# Substitutions in a minibinder against a bacterial AAA family ATPase

Target, a bacterial AAA family ATPase: MEREGWLLQGRIVILTGPPGTGKTTVAAMVAQRSSLCCSAHMHTDDFYHYLVKGAIPPHLPESQAQNQVVMEAMAQAASRLAQAGYDVVVDGIVGPWFLGPWQAAADKGLAVHYMVLRASKAETERRALHRAKLDPERNLELVETMWAQFCGLGPYEGNVIDTTDQSPEETACTVLERLAARNHLL

Starting minibinder: QNEDKKDKKRRLLERMDDAMNYYEYIMRKADEDDDDDDDEEEDEKILELLLEFFKEVEKALKQ

Backbone model:
């Protein structure tokens, strides 16, 4: 006997990686093409910018407790939607060292998929030169450092999708295939 | 003692993630069809602070 929509749980799909990997474009495609009835696309960067009074810039050491609360709030918001049957595509920066709140969701029985999009250093740098917000050389320094942050991920290297030679469409197809295969559950 | 070092390293990497999220917010908002650039000078100052922070992290992780 099939119970449409009442007992079905959704899932959480974390699509992370350094800037310049096409995360947001791919996440939008994955959410639109979900095999589930409902989907959501969440940007992790938004959550840090809901704070107003008392906000501490997140790179400062004084921000440690604040930033932990922000990541926990993200995981709880995603979990609530997933419990209601949504396919929740979480797009943004979530390194393996910050998986604690997401692992907590998985420990409670939610399907939480963790995938890392990463292009080669050269391709990432080439894409960064097309952004106009900053002086190109300074932006390149930032992007190079952020790319290196997502290298050498130990047990999570198997979760990496190499996007160097992929279009966003090809990457989204790869993500959907890995979701169906349940290859990267927490 | 090694566990204290692991905790400090993890917290530093978490702060890197948080700073990278800030970078992504600035860049994503710049890509929107909203031409209000009153914050452009402030964004550049923030990005320079992030660059200084990344240099500090590189030094700390070499220890």
């Amino acid at each position: 006997m099939e119970r449409e929509g009442w007992l079905l749980q959704g899932r959480i799909v974390i699509l992370t990686g350094p800037p310049g990997t096409g995360k947001t474009t791919v996440a939008a495609m994955v959410a639109q093409r979900s095999s589930l009835c409902c989907s959501a696309h969440m940007h992790t960067d938004d959550f840090y910018h809901y704070l107003v009074k008392g906000a501490i810039p997140p790179h400062l050491p004084e921000s440690q407790a604040q930033n932990q609360v922000v990541m926990e709030a993200m995981a709880q918001a995603a979990s609530r939607l997933a419990q209601a049957g949504y396919d929740v595509v979480v797009d943004g920066i979530v390194g393996p060292w910050f998986l604690g709140p997401w692992q907590a969701a998985a420990d409670k029985g939610l399907a939480v998929h963790y995938m890392v999009l990463r292009a080669s250093k050269a391709e990432t740098e080439r894409r960064a030169l097309h952004r106009a917000k900053l002086d190109p050389e300074r932006n390149l320094e930032l992007v190079e450092t952020m790319w290196a942050q997502f290298c050498g991920l130990g047990p999570y290297e198997g979760n990496v999708i190499d996007t160097t030679d992929q279009s966003p469409e090809e990457t989204a197809c790869t993500v959907l295939e890995r979701l169906a295969a349940r290859n990267h559950l927490l | 003692q090694n566990e204290d070092k692991k905790d400090k390293k993890r917290r530093l990497l978490e702060r890197m993630d948080d700073a990278m999220n800030y970078y992504e917010y600035i860049m994503r908002k710049a890509d929107e069809d909203d031409d209000d650039d009153d914050d452009e000078e402030e964004d550049e100052k923030i990005l320079e602070l992030l660059l200084e922070f990344f240099k500090e992290v590189e030094k700390a992780l070499k220890q």

All structures and effects on binding described here are computed, not measured in experiments.

## Glutamate 14 to glutamine

In the starting design, which is the first baseline, binder Glu14 hydrogen-bonds to target Gln64 and rests against Phe98. Glutamine here is predicted to strengthen binding, and this design becomes the baseline.

Gln14 keeps the contact with target Phe98, meets Trp97 and hydrogen-bonds to its backbone. An amide can donate a hydrogen bond and carries no charge, so it probably suits this aromatic patch better than a carboxylate.

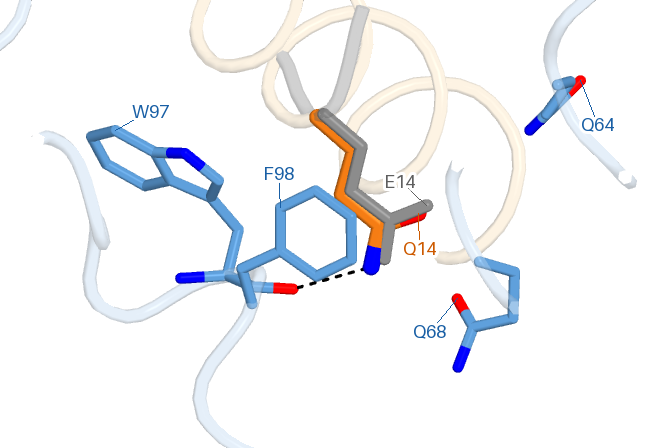
Glutamate 14 to glutamine, with the old side chain gray, the new one orange and target Gln64, Gln68, Trp97 and Phe98 blue. Throughout, dashed lines are the polar contacts of just the one model drawn; the text counts only contacts that most of the models share.

## Aspartate 18 to alanine, glutamate 48 to lysine, glutamate 58 to isoleucine

Binder Asp18 hydrogen-bonds to target Tyr48 and Asn67 and contacts Pro58. Binder Glu48 forms a salt bridge with target Arg138, and Glu58 grazes target Thr145. Computed binding goes up, and all three substitutions join Gln14 in the baseline.

Ala18 still contacts target Tyr48 and Asn67, Lys48 lies against target Arg138 without the salt bridge, and Ile58 settles onto target Thr145. Burying less charge and adding nonpolar contact may outweigh the lost polar bonds, but no single substitution can be credited.

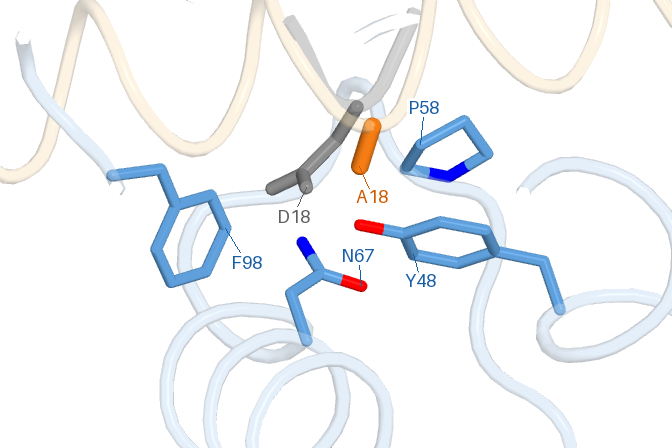
Aspartate 18 to alanine, with target Tyr48, Pro58, Asn67 and Phe98.

## Tyrosine 22 to glutamate

Binder Tyr22 lies against target Tyr48, His49 and Pro58. The glutamate design is expected to bind about as well as the baseline and is not kept. Glu22 hydrogen-bonds to target His49, which may offset the lost ring contacts.

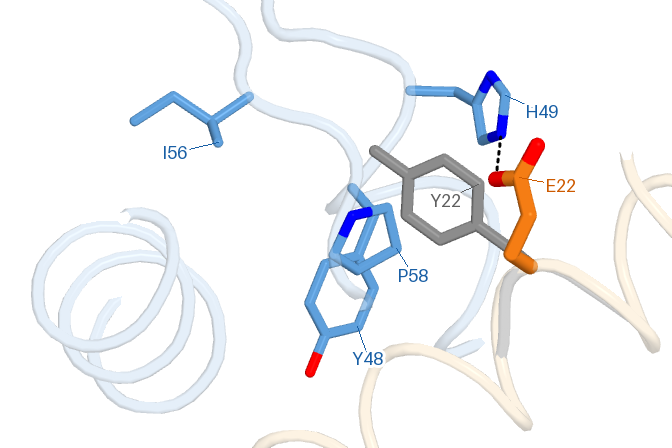
Tyrosine 22 to glutamate, with target Tyr48, His49, Ile56 and Pro58.

## Aspartate 38 to glutamate

Asp38, in the binder's second helix, has no lasting contact with the target. Computed binding stays about level, so the baseline stands. Glu38 also stays clear of the target and carries the same charge, which likely explains the result.

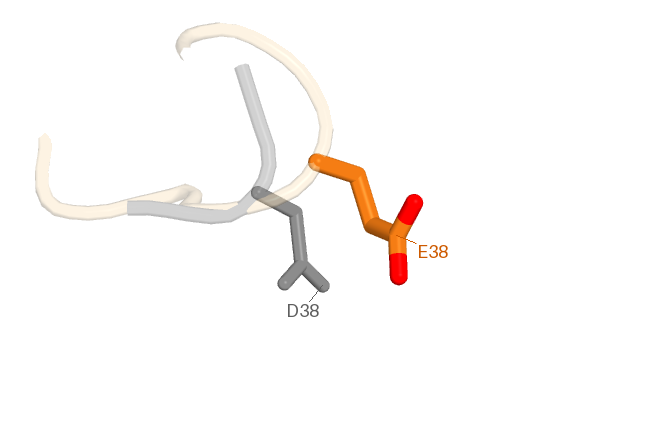
Aspartate 38 to glutamate, with no target residue near enough to show.

## Arginine 10 to leucine, arginine 11 to glutamate, aspartate 17 to asparagine

On the binder's first helix, Arg10 brushes target Trp97 and Arg11 contacts target Gln64. Binder Asp17 sits among target Ile93, Trp97 and Phe98, hydrogen-bonding to Trp97 and the Gly95 backbone. Together, the substitutions are predicted to leave binding much the same, and none is kept.

Leu10 meets target Trp97 more fully, Glu11 retains the old contact, and Asn17 adds a hydrogen bond to the backbone of target Ile93. These gains may be small or offset within the set.

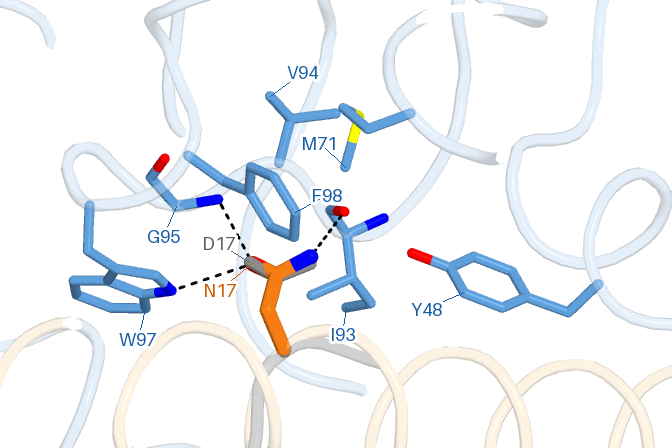
Aspartate 17 to asparagine, with target residues including Ile93, Gly95, Trp97 and Phe98.

## Tyrosine 25 to tryptophan, glutamate 40 to aspartate, lysine 59 to glutamate

Binder Tyr25 rests on target Asp45 and His49, Glu40 reaches target Lys133, and Lys59 makes no stable contact. Predicted binding hardly moves, and the baseline is retained.

Trp25 keeps both neighbors, and its backbone hydrogen-bonds to target Asp45. The shorter Asp40 loses its contact, and Glu59 gains none. Either aromatic ring appears to fit binder position 25.

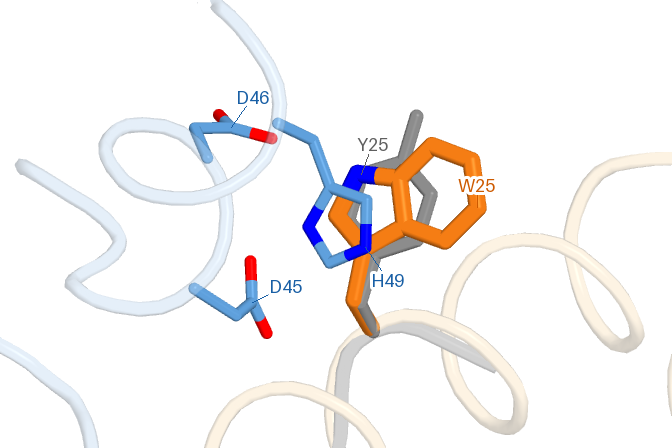
Tyrosine 25 to tryptophan, with target Asp45, Asp46 and His49.

## Tyrosine 23 to leucine

Binder Tyr23 nestles against target Pro19, Leu142 and Met146 and hydrogen-bonds to Asn139. Leucine is predicted to weaken binding, so tyrosine stays.

Of those target residues, Leu23 reaches only Leu142, and neighboring binder Glu24 loses its salt bridge to target Lys23. The site seems to need more than hydrophobicity: tyrosine spans the nonpolar surface and offers a hydroxyl at its tip.

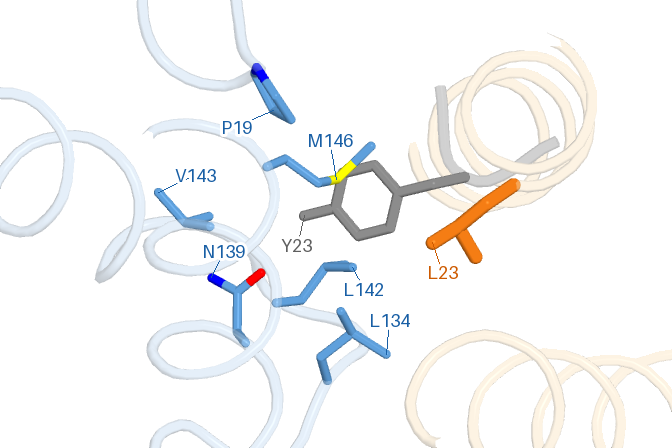
Tyrosine 23 to leucine, with target residues including Pro19, Asn139, Leu142 and Met146.

## Methionine 27 to glutamine, aspartate 33 to serine, leucine 49 to alanine

Binder Met27 contacts target Arg131 and Leu134, while the binder's loop residue Asp33 and helical Leu49 have no persistent target partner. This design is expected to be a comparable binder and is set aside.

All three new residues only skim the target, and the backbone of binder Ala30 gains a hydrogen bond to target Lys133. That bond may compensate for the methionine contacts, or they may matter little.

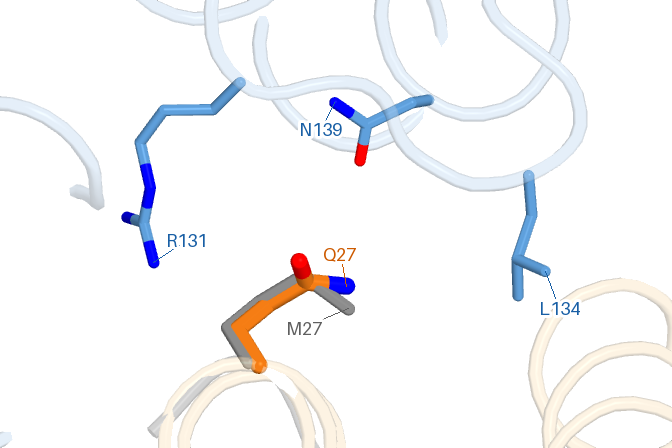
Methionine 27 to glutamine, with target Arg131, Leu134 and Asn139.

## Arginine 11 to histidine

Binder Arg11 leans on target Gln64. With histidine, computed binding is essentially unchanged, and arginine remains. His11 makes the same contact, which apparently does not depend on arginine's length or charge.

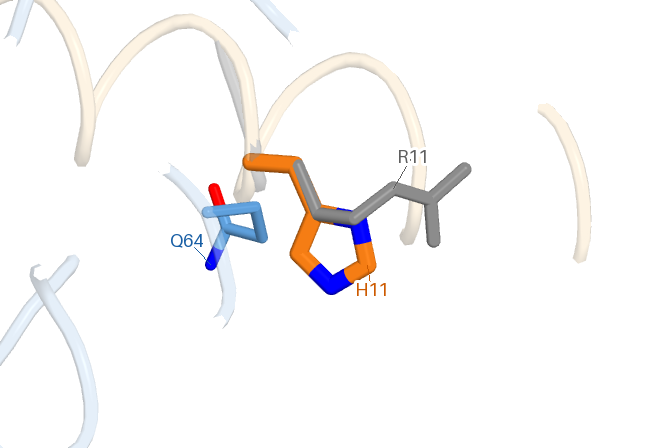
Arginine 11 to histidine, with target Gln64.

## Arginine 28 to tyrosine, aspartate 33 to asparagine, leucine 51 to valine

Binder Arg28 forms salt bridges with target Asp45 and Asp46 and touches His43. Binder Leu51 contacts target Glu141 and Leu142, while binder Asp33 has no regular partner. Computed binding goes down, and the substitutions are dropped.

Tyr28 contacts target Arg131 in place of the acidic pair, Val51 meets target Arg138 and Leu142, and Asn33 stays free. Losing the salt bridges is a plausible cause, though the smaller valine may contribute.

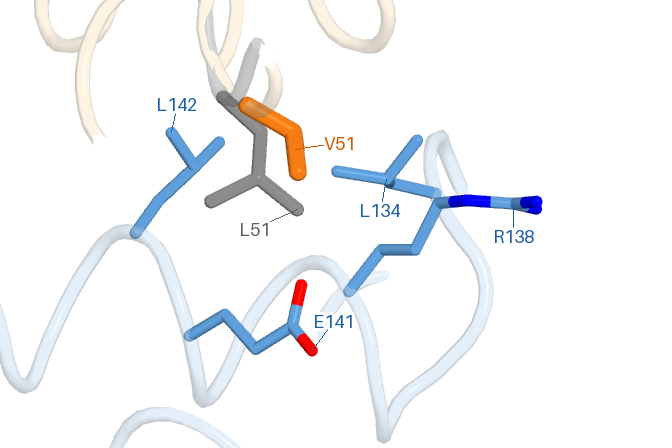
Leucine 51 to valine, with target Leu134, Arg138, Glu141 and Leu142.

## Leucine 13 to valine, asparagine 21 to aspartate, phenylalanine 53 to leucine

Binder Leu13 touches target Trp97 and hydrogen-bonds to it through its own backbone, and binder Phe53 contacts target His59. Binder Asn21, beside target Tyr48, hydrogen-bonds to target Thr44 and the backbones of Asp45 and Ile93. The design is expected to be a much weaker binder and is discarded.

Asp21 puts a negative charge next to target Asp45 and loses the bond to its backbone. Val13 loses its backbone hydrogen bond, while Leu53 keeps the old contact. Charge repulsion is a likely cause, although the substitutions are not tested separately.

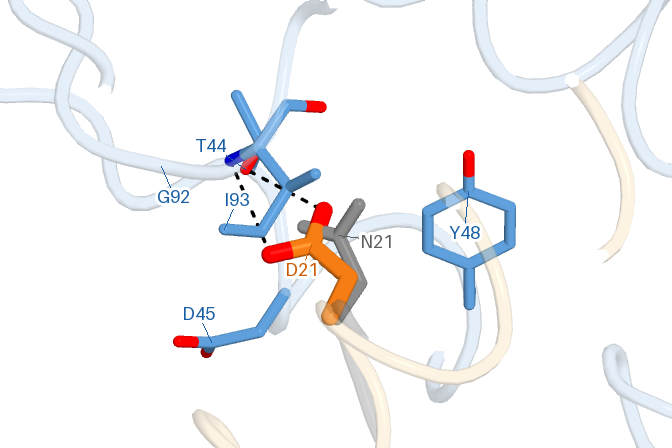
Asparagine 21 to aspartate, with target Thr44, Asp45, Tyr48, Gly92 and Ile93.

## Leucine 13 to lysine

Binder Leu13 lies against target Trp97, with a hydrogen bond from the binder backbone. Lysine is predicted to neither strengthen nor weaken binding appreciably and is not adopted. Lys13 preserves both interactions, perhaps because its long aliphatic stem stands in for leucine.

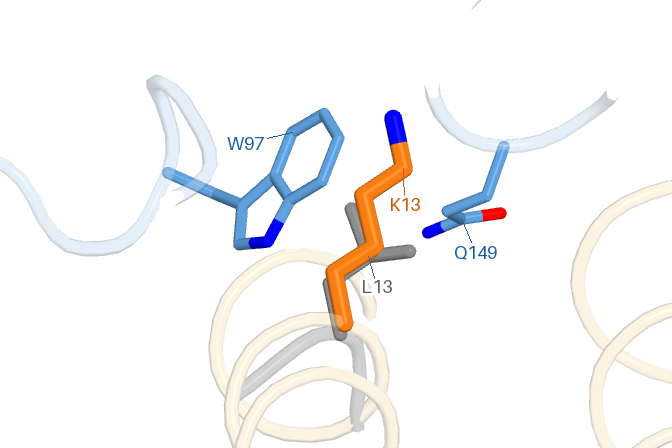
Leucine 13 to lysine, with target Trp97 and Gln149.

## Asparagine 21 to leucine

Binder Asn21 links target Thr44 and the Asp45 and Ile93 backbones through hydrogen bonds. Computed binding goes down with leucine, so the baseline keeps asparagine.

Leu21 occupies the same pocket but makes none of those bonds. Together with the aspartate design, this suggests that the pocket prefers a side chain that is both neutral and polar.

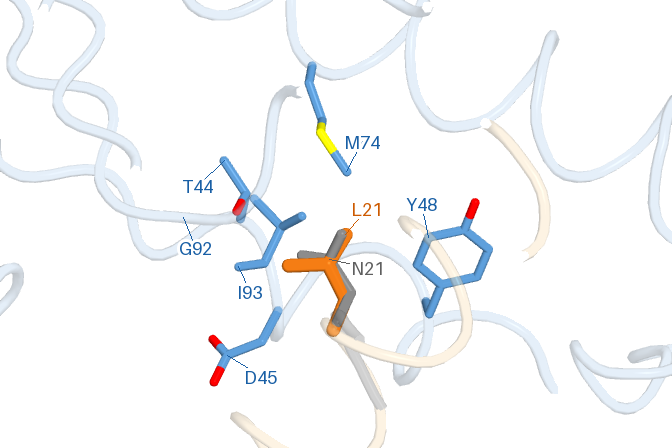
Asparagine 21 to leucine, with target residues including Thr44, Asp45, Tyr48 and Ile93.

## Alanine 19 to tyrosine, glutamate 24 to leucine, leucine 61 to phenylalanine

Binder Ala19 contacts target Pro58, and Leu61 just reaches target Gln149. Binder Glu24 forms a salt bridge with target Lys23 and lies against Asp45 and Ile93. These substitutions are predicted to weaken binding greatly and are not carried forward.

Leu24 retains only target Ile93, Tyr19 adds target His59, and Phe61 makes no lasting contact. The lost salt bridge may be the main cost, but the bulk of Tyr19 could also disturb how the helix sits.

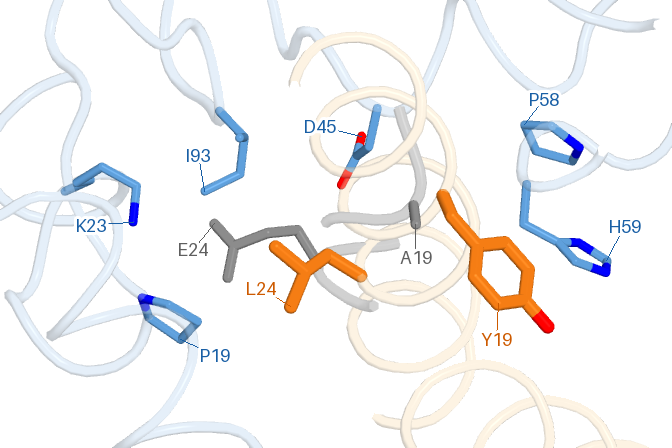
Glutamate 24 to leucine and alanine 19 to tyrosine, with target residues including Lys23, Pro58, His59 and Ile93.

## Leucine 49 to asparagine

Binder Leu49 does not consistently touch the target. Asparagine leaves predicted binding about where it is, and the baseline holds. Asn49 only grazes target His59, probably too lightly to matter.

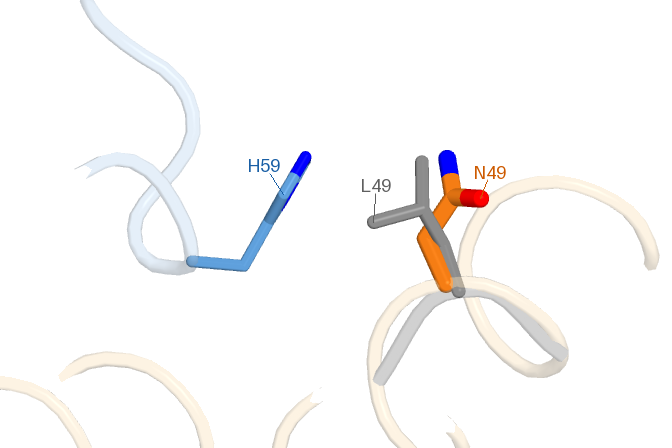
Leucine 49 to asparagine, with target His59.

## Arginine 15 to glutamate, aspartate 17 to asparagine, aspartate 31 to glutamate

Binder Arg15 hydrogen-bonds to the backbone of target His59 and contacts Pro61. Binder Asp17 bonds to target Gly95 and Trp97, and binder Asp31 forms a salt bridge with target Arg131. Computed binding shows little change, so the set is not kept.

Glu15 hydrogen-bonds to target Ser63 and Asn67 instead, Asn17 again adds the backbone of target Ile93, and Glu31 preserves the salt bridge. Binder Gln14 loses its bond to target Gln64, so gains and losses may cancel.

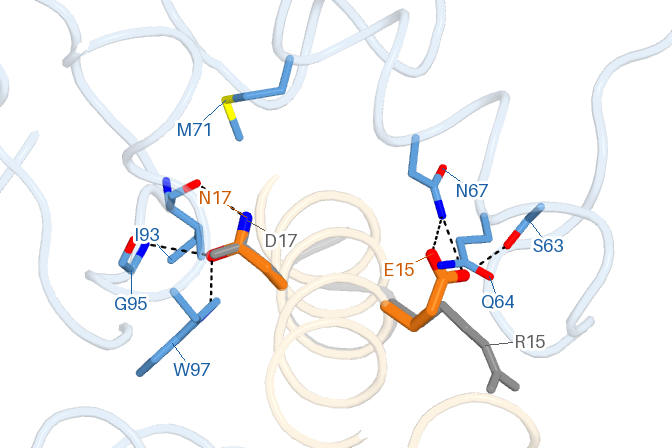
Aspartate 17 to asparagine and arginine 15 to glutamate, with target residues including Ser63, Asn67, Ile93, Gly95 and Trp97.

## The final design and what the target favors

The best design combines glutamate 14 to glutamine, aspartate 18 to alanine, glutamate 48 to lysine and glutamate 58 to isoleucine. It is expected to be a much stronger binder than the starting design, and its interface is predicted with confidence.

Final sequence: QNEDKKDKKRRLLQRMDAAMNYYEYIMRKADEDDDDDDDEEEDEKILKLLLEFFKEVIKALKQ

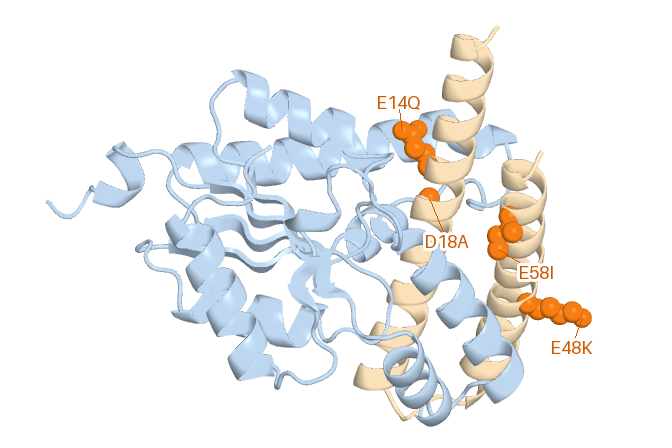
The final complex, with the target pale blue, the binder pale orange and the substituted side chains as orange spheres.

The predictions favor a binder whose first helix matches the target's polar groups closely. The clearest preferences are glutamine at 14 beside target Trp97 and Phe98, asparagine at 21 bonding to target Thr44 and nearby backbone, and tyrosine at 23 reaching target Pro19, Asn139 and Met146.

Combined substitutions give less direct support for an acid at binder position 24 facing target Lys23 and a base at 28 facing target Asp45 and Asp46. Alanine at 18, lysine at 48 and isoleucine at 58 are favored as a group. In the modelled second helix, binder Leu47, Leu51 and Phe54 provide nonpolar contacts around target Leu142. Binder positions 11, 13, 22, 38 and 49 tolerate the single substitutions tried, without predicted gain.

The predictions argue against leucine at binder position 21 or 23. Less certainly, they also disfavor a negative charge at 21 and the loss of the salt bridges at 24 and 28.